# Shaping a nanobody interface on an oyster sulfhydryl light chain

The surface this nanobody covers on the sulfhydryl light chain from Ostreidae, the oysters, is mostly helical. A patch of aromatic and aliphatic side chains lies beside a more polar stretch of threonines, glutamates and lysines.

Target sequence, possibly one domain of the protein: MANKLVKTEAAWEKFFEKADVNSDGSVSIDELKHILTVEYNQKLSDREIAEMFRDIDKNGDGQITKEEFLSEMMKTERKTAVKEAFQKIDKSGDGKLQKAEVAAAMRDIGHFTEEEIDKMIKKADKNNDGVIDLEEFEKEVY

Starting nanobody (VHH), 113 residues: EVQLVESGGGVVQPGGSLRLSCVASRINFLFRTMAWYRQTPGNQRDWLATINFFLYTDYADSVKGRFTVSRDNAKNTVYLQMNSLRPEDTALYYCRDLNRGYWGQGTLVTVSS

Backbone model:
């Protein structure tokens, strides 16, 4: 779990560095199309690449910073890691875990600070009974 | 409209193999992290396998070593190769776009003698 997240983040960092041909800390739509064509042998139409770019360029200024890029690309990976880890510890299969179990699993995943873990658990434990509903908790991760 | 359409399900004997396909339409498939799930009656959908843009994969312990996920980006398709099938693999199999939460309609796999 944690190794997959670290490996995936490093791969996206390398992707961004290669896309940022002029090393100005941001990637344009042309730079994105170029790396996908050259490194990944993808033949995307201008419309397809524009849609991909728009999903990442939050402020719509035509440039993607490294922070915007990694935040968007890693969002799904973090959510997926949480779901996979919880499936392994939910032995009864009822989608309910003790908050200590949830906290321990999130620590084992990595990529979450103790403050993030505490905040997510507190928000998910709505009736303050120490039992976390996994479907509701997944919404808090993103 | 976004669609994920699974196919390749059927009836197979224990020890047999099947290859499931999931074709995606009207999504930007390339960057999507795709997954396979299965569901038996009265139970939640269980995660089985995940594949991302870099072709990094992960598997549930119950299927590791028997199932292989792969993708063909030119065809907007994700596959699940299922080998050494067991009766407990009988289920409705779904693909999912994890970035957007989209589900397919499912394809039925029955493993029985």
């Amino acid at each position: 779990m944690a190794n997959k997240l670290v490996k995936t983040e490093a791969a996206w960092e390398k992707f961004f560095e290669k896309a940022d041909v002029n090393s100005d800390g941001s990637v344009s739509i042309d730079e994105l199309k170029h790396i996908l064509t050259v490194e990944y042998n993808q033949k995307l139409s201008d419309r397809e690449i524009a849609e991909m770019f728009r999903d990442i360029d939050k402020n719509g200024d035509g440039q993607i910073t490294k922070e915007e890029f990694l935040s968007e690309m890693m969002k799904t990976e973090r959510k997926t890691a949480v779901k996979e880890a919880f499936q392994k510890i939910d032995k009864s299969g009822d989608g309910k875990l003790q908050k200590a179990e949830v906290a321990a699993a999130m620590r084992d995943i990595g990529h979450f600070t103790e403050e993030e873990i505490d905040k997510m658990i507190k928000k998910a434990d709505k009736n303050n009974d120490g039992v976390i509903d996994l479907e509701e908790f997944e919404k808090e991760v993103y | 409209e976004v669609q994920l359409v699974e196919s390749g399900g059927g009836v197979v004997q224990p020890g047999g193999s099947l290859r499931l396909s999931c074709v995606a339409s009207r999504i930007n498939f390339l960057f999507r992290t795709m997954a396979w799930y299965r569901q038996t009656p009265g139970n939640q959908r269980d995660w089985l396998a995940t594949i991302n843009f870099f072709l990094y994969t992960d598997y549930a312990d119950s299927v590791k070593g028997r199932f292989t996920v792969s993708r063909d980006n030119a065809k907007n398709t994700v596959y699940l190769q299922m080998n050494s099938l067991r009766p407990e693999d009988t289920a409705l199999y779904y693909c999912r776009d994890l970035n957007r939460g989209y589900w397919g309609q499912g394809t039925l796999v029955t493993v029985s003698s």

All structures here are predictions, and the binding outcomes are computed from their interfaces rather than measured. Numbering runs sequentially along each chain, without an antibody numbering scheme. Substitutions are always in the binder, and each variant is built on, and compared with, the best design so far.

## 1. L30I

L30I, in CDR1, gives about as good a predicted binder as the start and is not kept. Leucine packs against target L36, Q42 and M52, whereas isoleucine, which branches nearer the backbone, retains only Q42. Neighbouring binder residues adjust: N28 gains a hydrogen bond to the backbone of target E48, and F31 trades target W12 and F15 for L44. These gains and losses may roughly cancel.

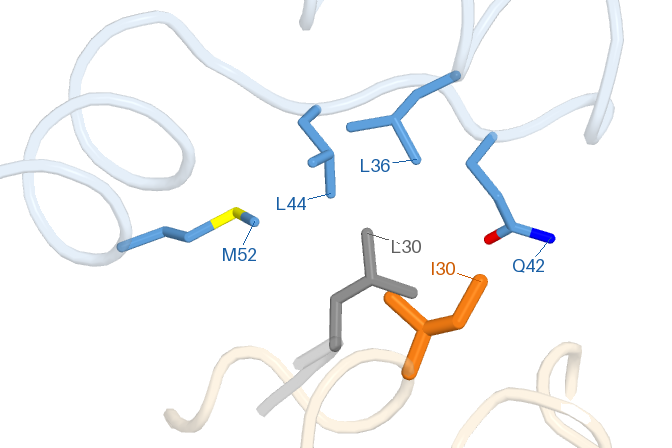
L30I beside target L36, Q42, L44 and M52, with the old side chain gray, the new one orange and target residues blue. Dashes in these pictures mark polar contacts in a single prediction; the text counts only contacts that most of the models share.

## 2. D58T

With D58T in CDR2, the nanobody is a better predicted binder. Aspartate packs against target K4 but holds a negative charge close to target E84. Threonine keeps the K4 contact and hydrogen bonds to E84. Replacing a repulsion with a neutral hydrogen-bond donor is the likely benefit, and T58 is carried forward.

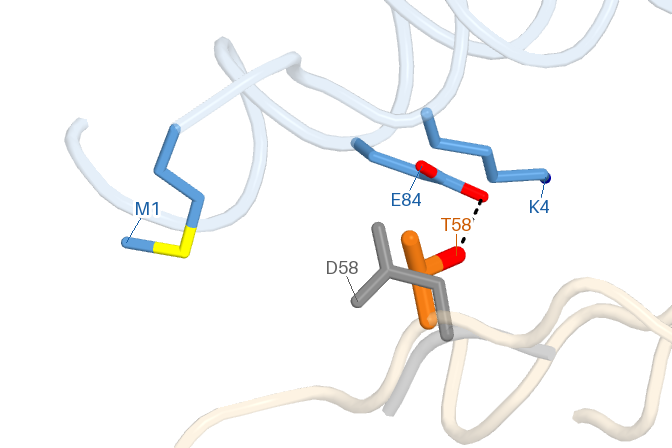
D58T with target M1, K4 and E84.

## 3. F31L and R100K

Pairing F31L in CDR1 with R100K in CDR3 leaves predicted binding essentially unchanged, so neither is adopted here. Phenylalanine reaches target W12, F15, L36, M52, I56 and M73, while leucine touches only M52. Lysine preserves arginine's salt bridge to target D55. The contacts do not explain why so much lost packing costs so little.

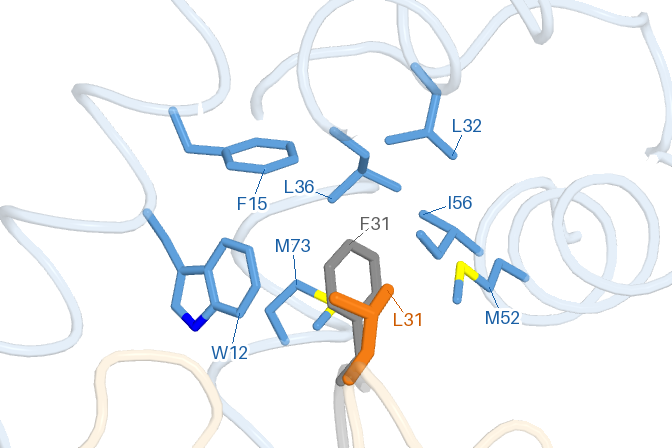
F31L among target W12, F15, L32, L36, M52, I56 and M73.

## 4. T33D and Y56F

T33D in CDR1 and Y56F in CDR2 yield neither a better nor a poorer predicted binder, and both are set aside. Threonine's hydrogen bond to target E77 gives way to an aspartate that rests on target T76, with its charge near E77. Phenylalanine keeps tyrosine's packing on target K4, K7 and T8 and adds A11. That packing, with a hydrogen bond gained between binder N52 and E77, may offset the charge repulsion.

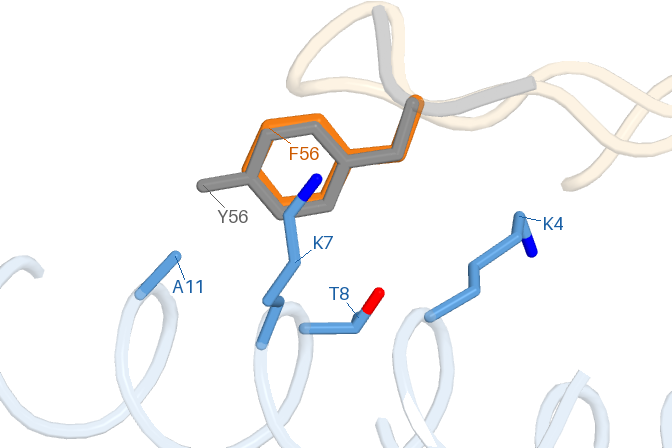
Y56F alongside target K4, K7, T8 and A11.

## 5. F31L, F53T, Y56Q and N99V

This variant combines F31L in CDR1, F53T and Y56Q in CDR2, and N99V in CDR3, and it is a far poorer predicted binder. L31 holds only target W12 and M52. F53 spans target W12, F15 and Y40, but threonine reaches just W12. Q56 exchanges ring packing for a hydrogen bond to target T8, while V99 cannot make asparagine's hydrogen bond to target T76.

The binder also shifts its position. Shrinking two rings on the same hydrophobic patch is a plausible cause, though no single substitution can be blamed.

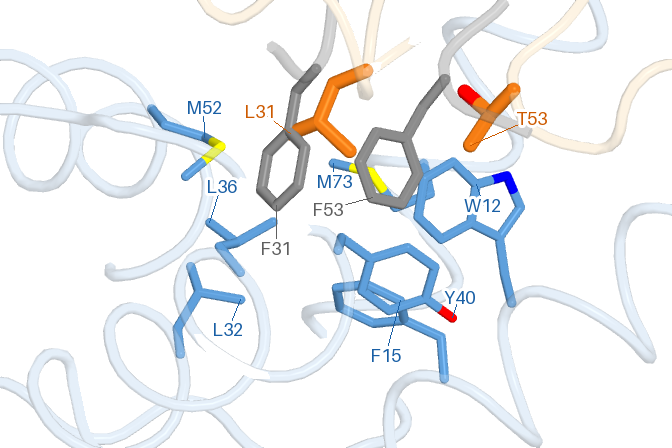
F31L and F53T with target W12, F15, L32, L36, Y40, M52 and M73.

## 6. N52S

A far poorer predicted binder results from N52S in CDR2. Asparagine hydrogen bonds to target T8, whereas serine makes no lasting contact, probably because it is too short. Elsewhere, binder R32 loses its salt bridge to target D55, and binder K64 comes near the like-charged target K88. The asparagine may therefore help to seat the whole nanobody.

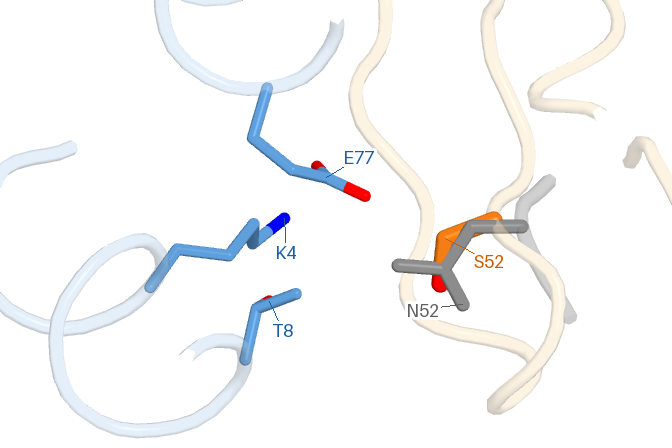
N52S near target K4, T8 and E77.

## 7. F54Y

F54Y adds a hydroxyl in CDR2 and makes a much poorer predicted binder. Phenylalanine lies against target A11 and W12. Tyrosine stays on A11 and hydrogen bonds to its backbone, but leaves W12, while binder L30 loses target L36 and M52. The new hydrogen bond seems a poor exchange for this hydrophobic packing.

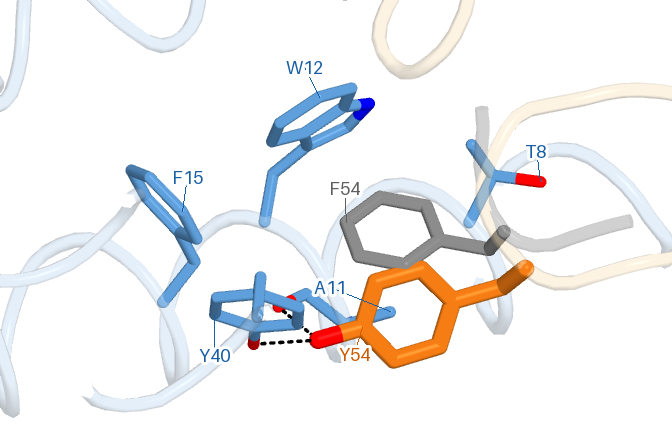
F54Y with target T8, A11, W12, F15 and Y40.

## 8. L30T, R32G, F53W and Y56N

Together, L30T and R32G in CDR1 and F53W and Y56N in CDR2 produce a far poorer predicted binder. T30 keeps target L36 and M52, adds L44 and hydrogen bonds to Q42. W53 adds target L36 to phenylalanine's partners. However, G32 gives up the salt bridge to target D55, and N56 replaces ring packing with a hydrogen bond to target T8. The cause cannot be isolated, but extra contacts at some positions clearly do not guarantee a better prediction.

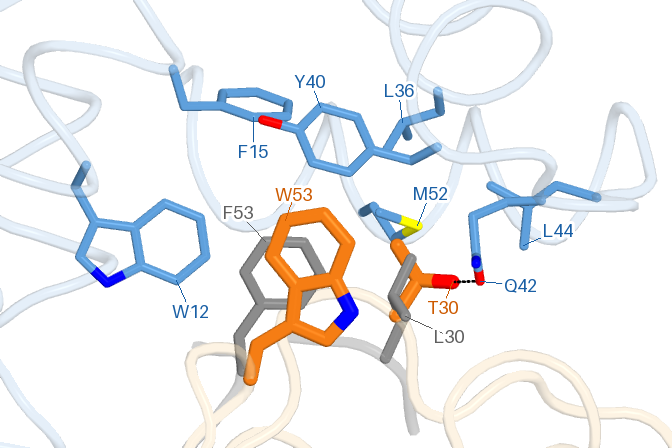
F53W and L30T amid target W12, F15, L36, Y40, Q42, L44 and M52.

## 9. F54P

F54P, in CDR2, is a far poorer predicted binder. No reliable bound arrangement emerges, so proline's contacts cannot be described. It removes the aromatic ring that meets target A11 and W12, and its constrained backbone may also distort the loop.

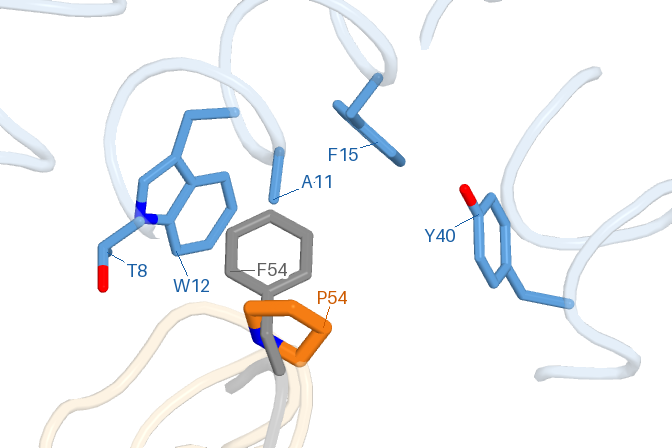
F54P with target T8, A11, W12, F15 and Y40 drawn.

## 10. F54N

Substituting F54N at the same CDR2 position gives a poorer predicted binder, by a smaller margin than tyrosine or proline. Asparagine retains target A11 but loses W12, and binder L30 again leaves target L36 and M52. A hydrogen bond gained from binder N52 to target E77 does not make up the difference. Taken together, these replacements suggest that the site prefers a wholly nonpolar ring against W12.

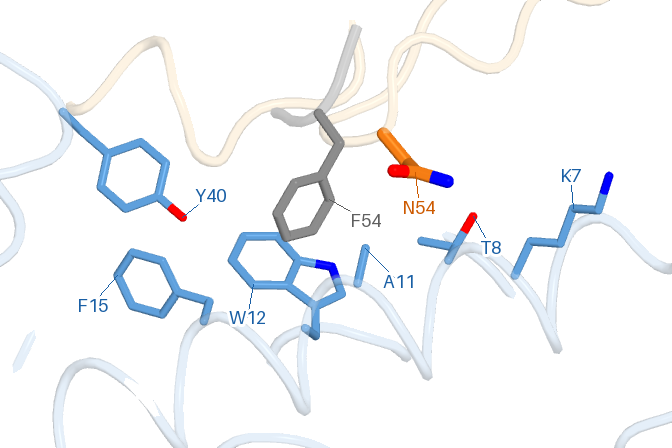
F54N beside target K7, T8, A11, W12, F15 and Y40.

## 11. Y56R

Y56R in CDR2 makes the nanobody a much poorer predicted binder. Of tyrosine's target partners, K4, K7 and T8, arginine keeps only K4. Hydrogen bonds from binder T33 to target E77 and from binder W47 to target Q87 also disappear. A long, positive side chain is probably ill suited to this lysine-bearing stretch of helix.

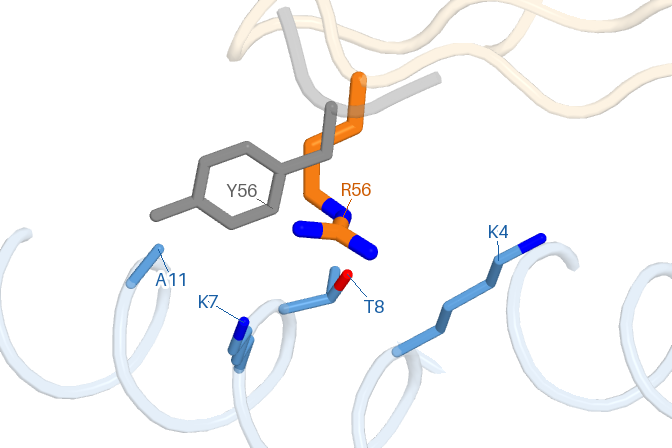
Y56R near target K4, K7, T8 and A11.

## 12. R32H and L98D

R32H in CDR1 with L98D in CDR3 is a better predicted binder, and both are carried forward. Histidine gives up arginine's salt bridge to target D55 and finds no steady partner. Leucine packs on target T80, whereas aspartate forms a salt bridge with target K83, despite lying near target E138. Binder framework residues also engage K83, Y37 by hydrogen bonding and W47 by packing. This cluster around the lysine plausibly explains the gain, although the two substitutions are not separated here.

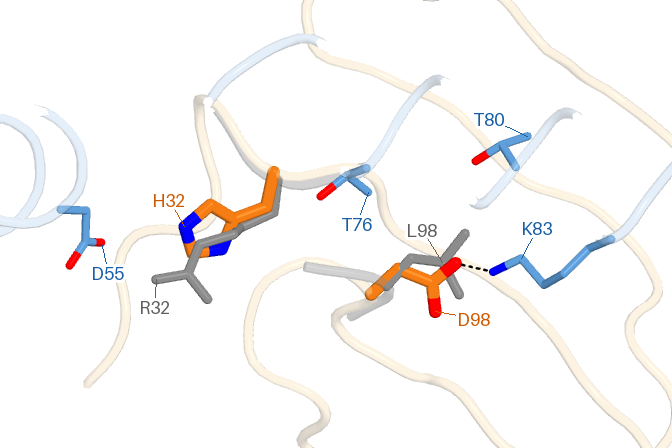
L98D and R32H with target D55, T76, T80 and K83.

## 13. F31L, L55G, Y56D and R100K

Combining F31L in CDR1, L55G and Y56D in CDR2, and R100K in CDR3 gives a better predicted binder, which becomes the best design so far. L31 again reduces broad hydrophobic packing to target M52 alone, and K100 keeps the salt bridge to target D55. Binder position 55 has no steady contact before or after. D56 only grazes target T8, where tyrosine packs on K7 and T8. Binder L30 gains target L44, and T33 takes over from N99 in hydrogen bonding to target T76.

The contacts do not readily explain the improvement. Since F31L and R100K together were neutral in variant 3, the CDR2 pair may matter more. Glycine could ease the loop's turn, and aspartate could suit the nearby target lysines, but neither is tested alone.

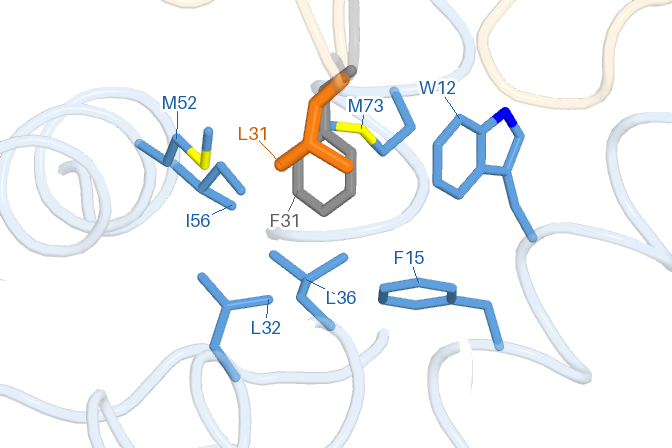
F31L against target W12, F15, L32, L36, M52, I56 and M73.

## 14. L31I, F53L, R96Y and D98G

A far poorer predicted binder comes from L31I in CDR1, F53L in CDR2, and R96Y and D98G in CDR3. I31 adds target W12 and M73 to M52, and L53 keeps phenylalanine's partners. Y96 escapes arginine's repulsion with target K83 but loses its salt bridge to target E138. G98 loses the bridge to K83 and merely brushes target T76. The missing ion pairs are likely contributors, though the other substitutions may share the blame.

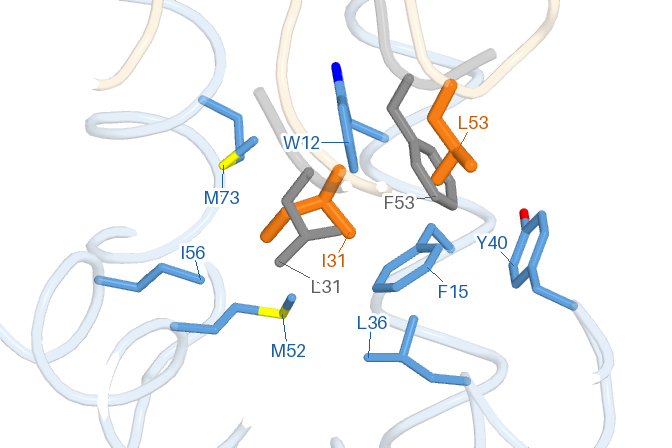
L31I and F53L among target W12, F15, L36, Y40, M52, I56 and M73.

## 15. D98T

D98T alone, in CDR3, is a poorer predicted binder. Threonine makes only glancing contact with target T76 and T80. The salt bridge to target K83 vanishes, as does binder Y37's hydrogen bond to that lysine. This isolates the value of D98, whose attraction to K83 apparently outweighs its proximity to target E138.

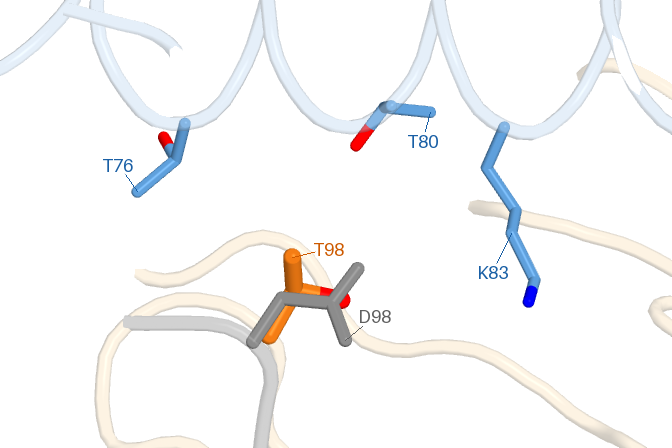
D98T with target T76, T80 and K83.

## The resulting design

Variant 13 is the best design overall and a far better predicted binder than the start, with a confidently modelled interface. It carries F31L, R32H, L55G, Y56D, D58T, L98D and R100K.

Final sequence: EVQLVESGGGVVQPGGSLRLSCVASRINFLLHTMAWYRQTPGNQRDWLATINFFGDTTYADSVKGRFTVSRDNAKNTVYLQMNSLRPEDTALYYCRDDNKGYWGQGTLVTVSS

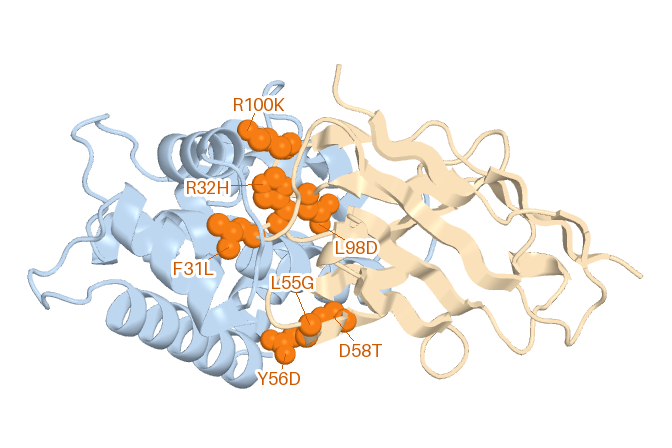
The whole final complex, target pale blue and binder pale orange, with side chains that differ from the start as orange spheres.

## What this target wants from a binder

On the hydrophobic patch, the predictions favor phenylalanine at binder position 54, against target A11 and W12. Binder F53 covers target W12, F15 and Y40, and every variant replacing it fares badly, though always with other substitutions present. Positions 30 and 31 tolerate some variation in hydrophobic side chain near target M52.

On the polar surface, they favor asparagine at binder position 52, near target T8 and E77, a neutral threonine at 58 beside target E84, and aspartate at 98 facing target K83. Binder R96 pairs with target E138, and either arginine or lysine at 100 pairs with target D55. The framework adds contacts, including binder Y37 and W47 on target K83.

The predictions argue against tyrosine, asparagine or proline at binder position 54, serine at 52, arginine at 56, aspartate at 58, and removing the negative charge at 98.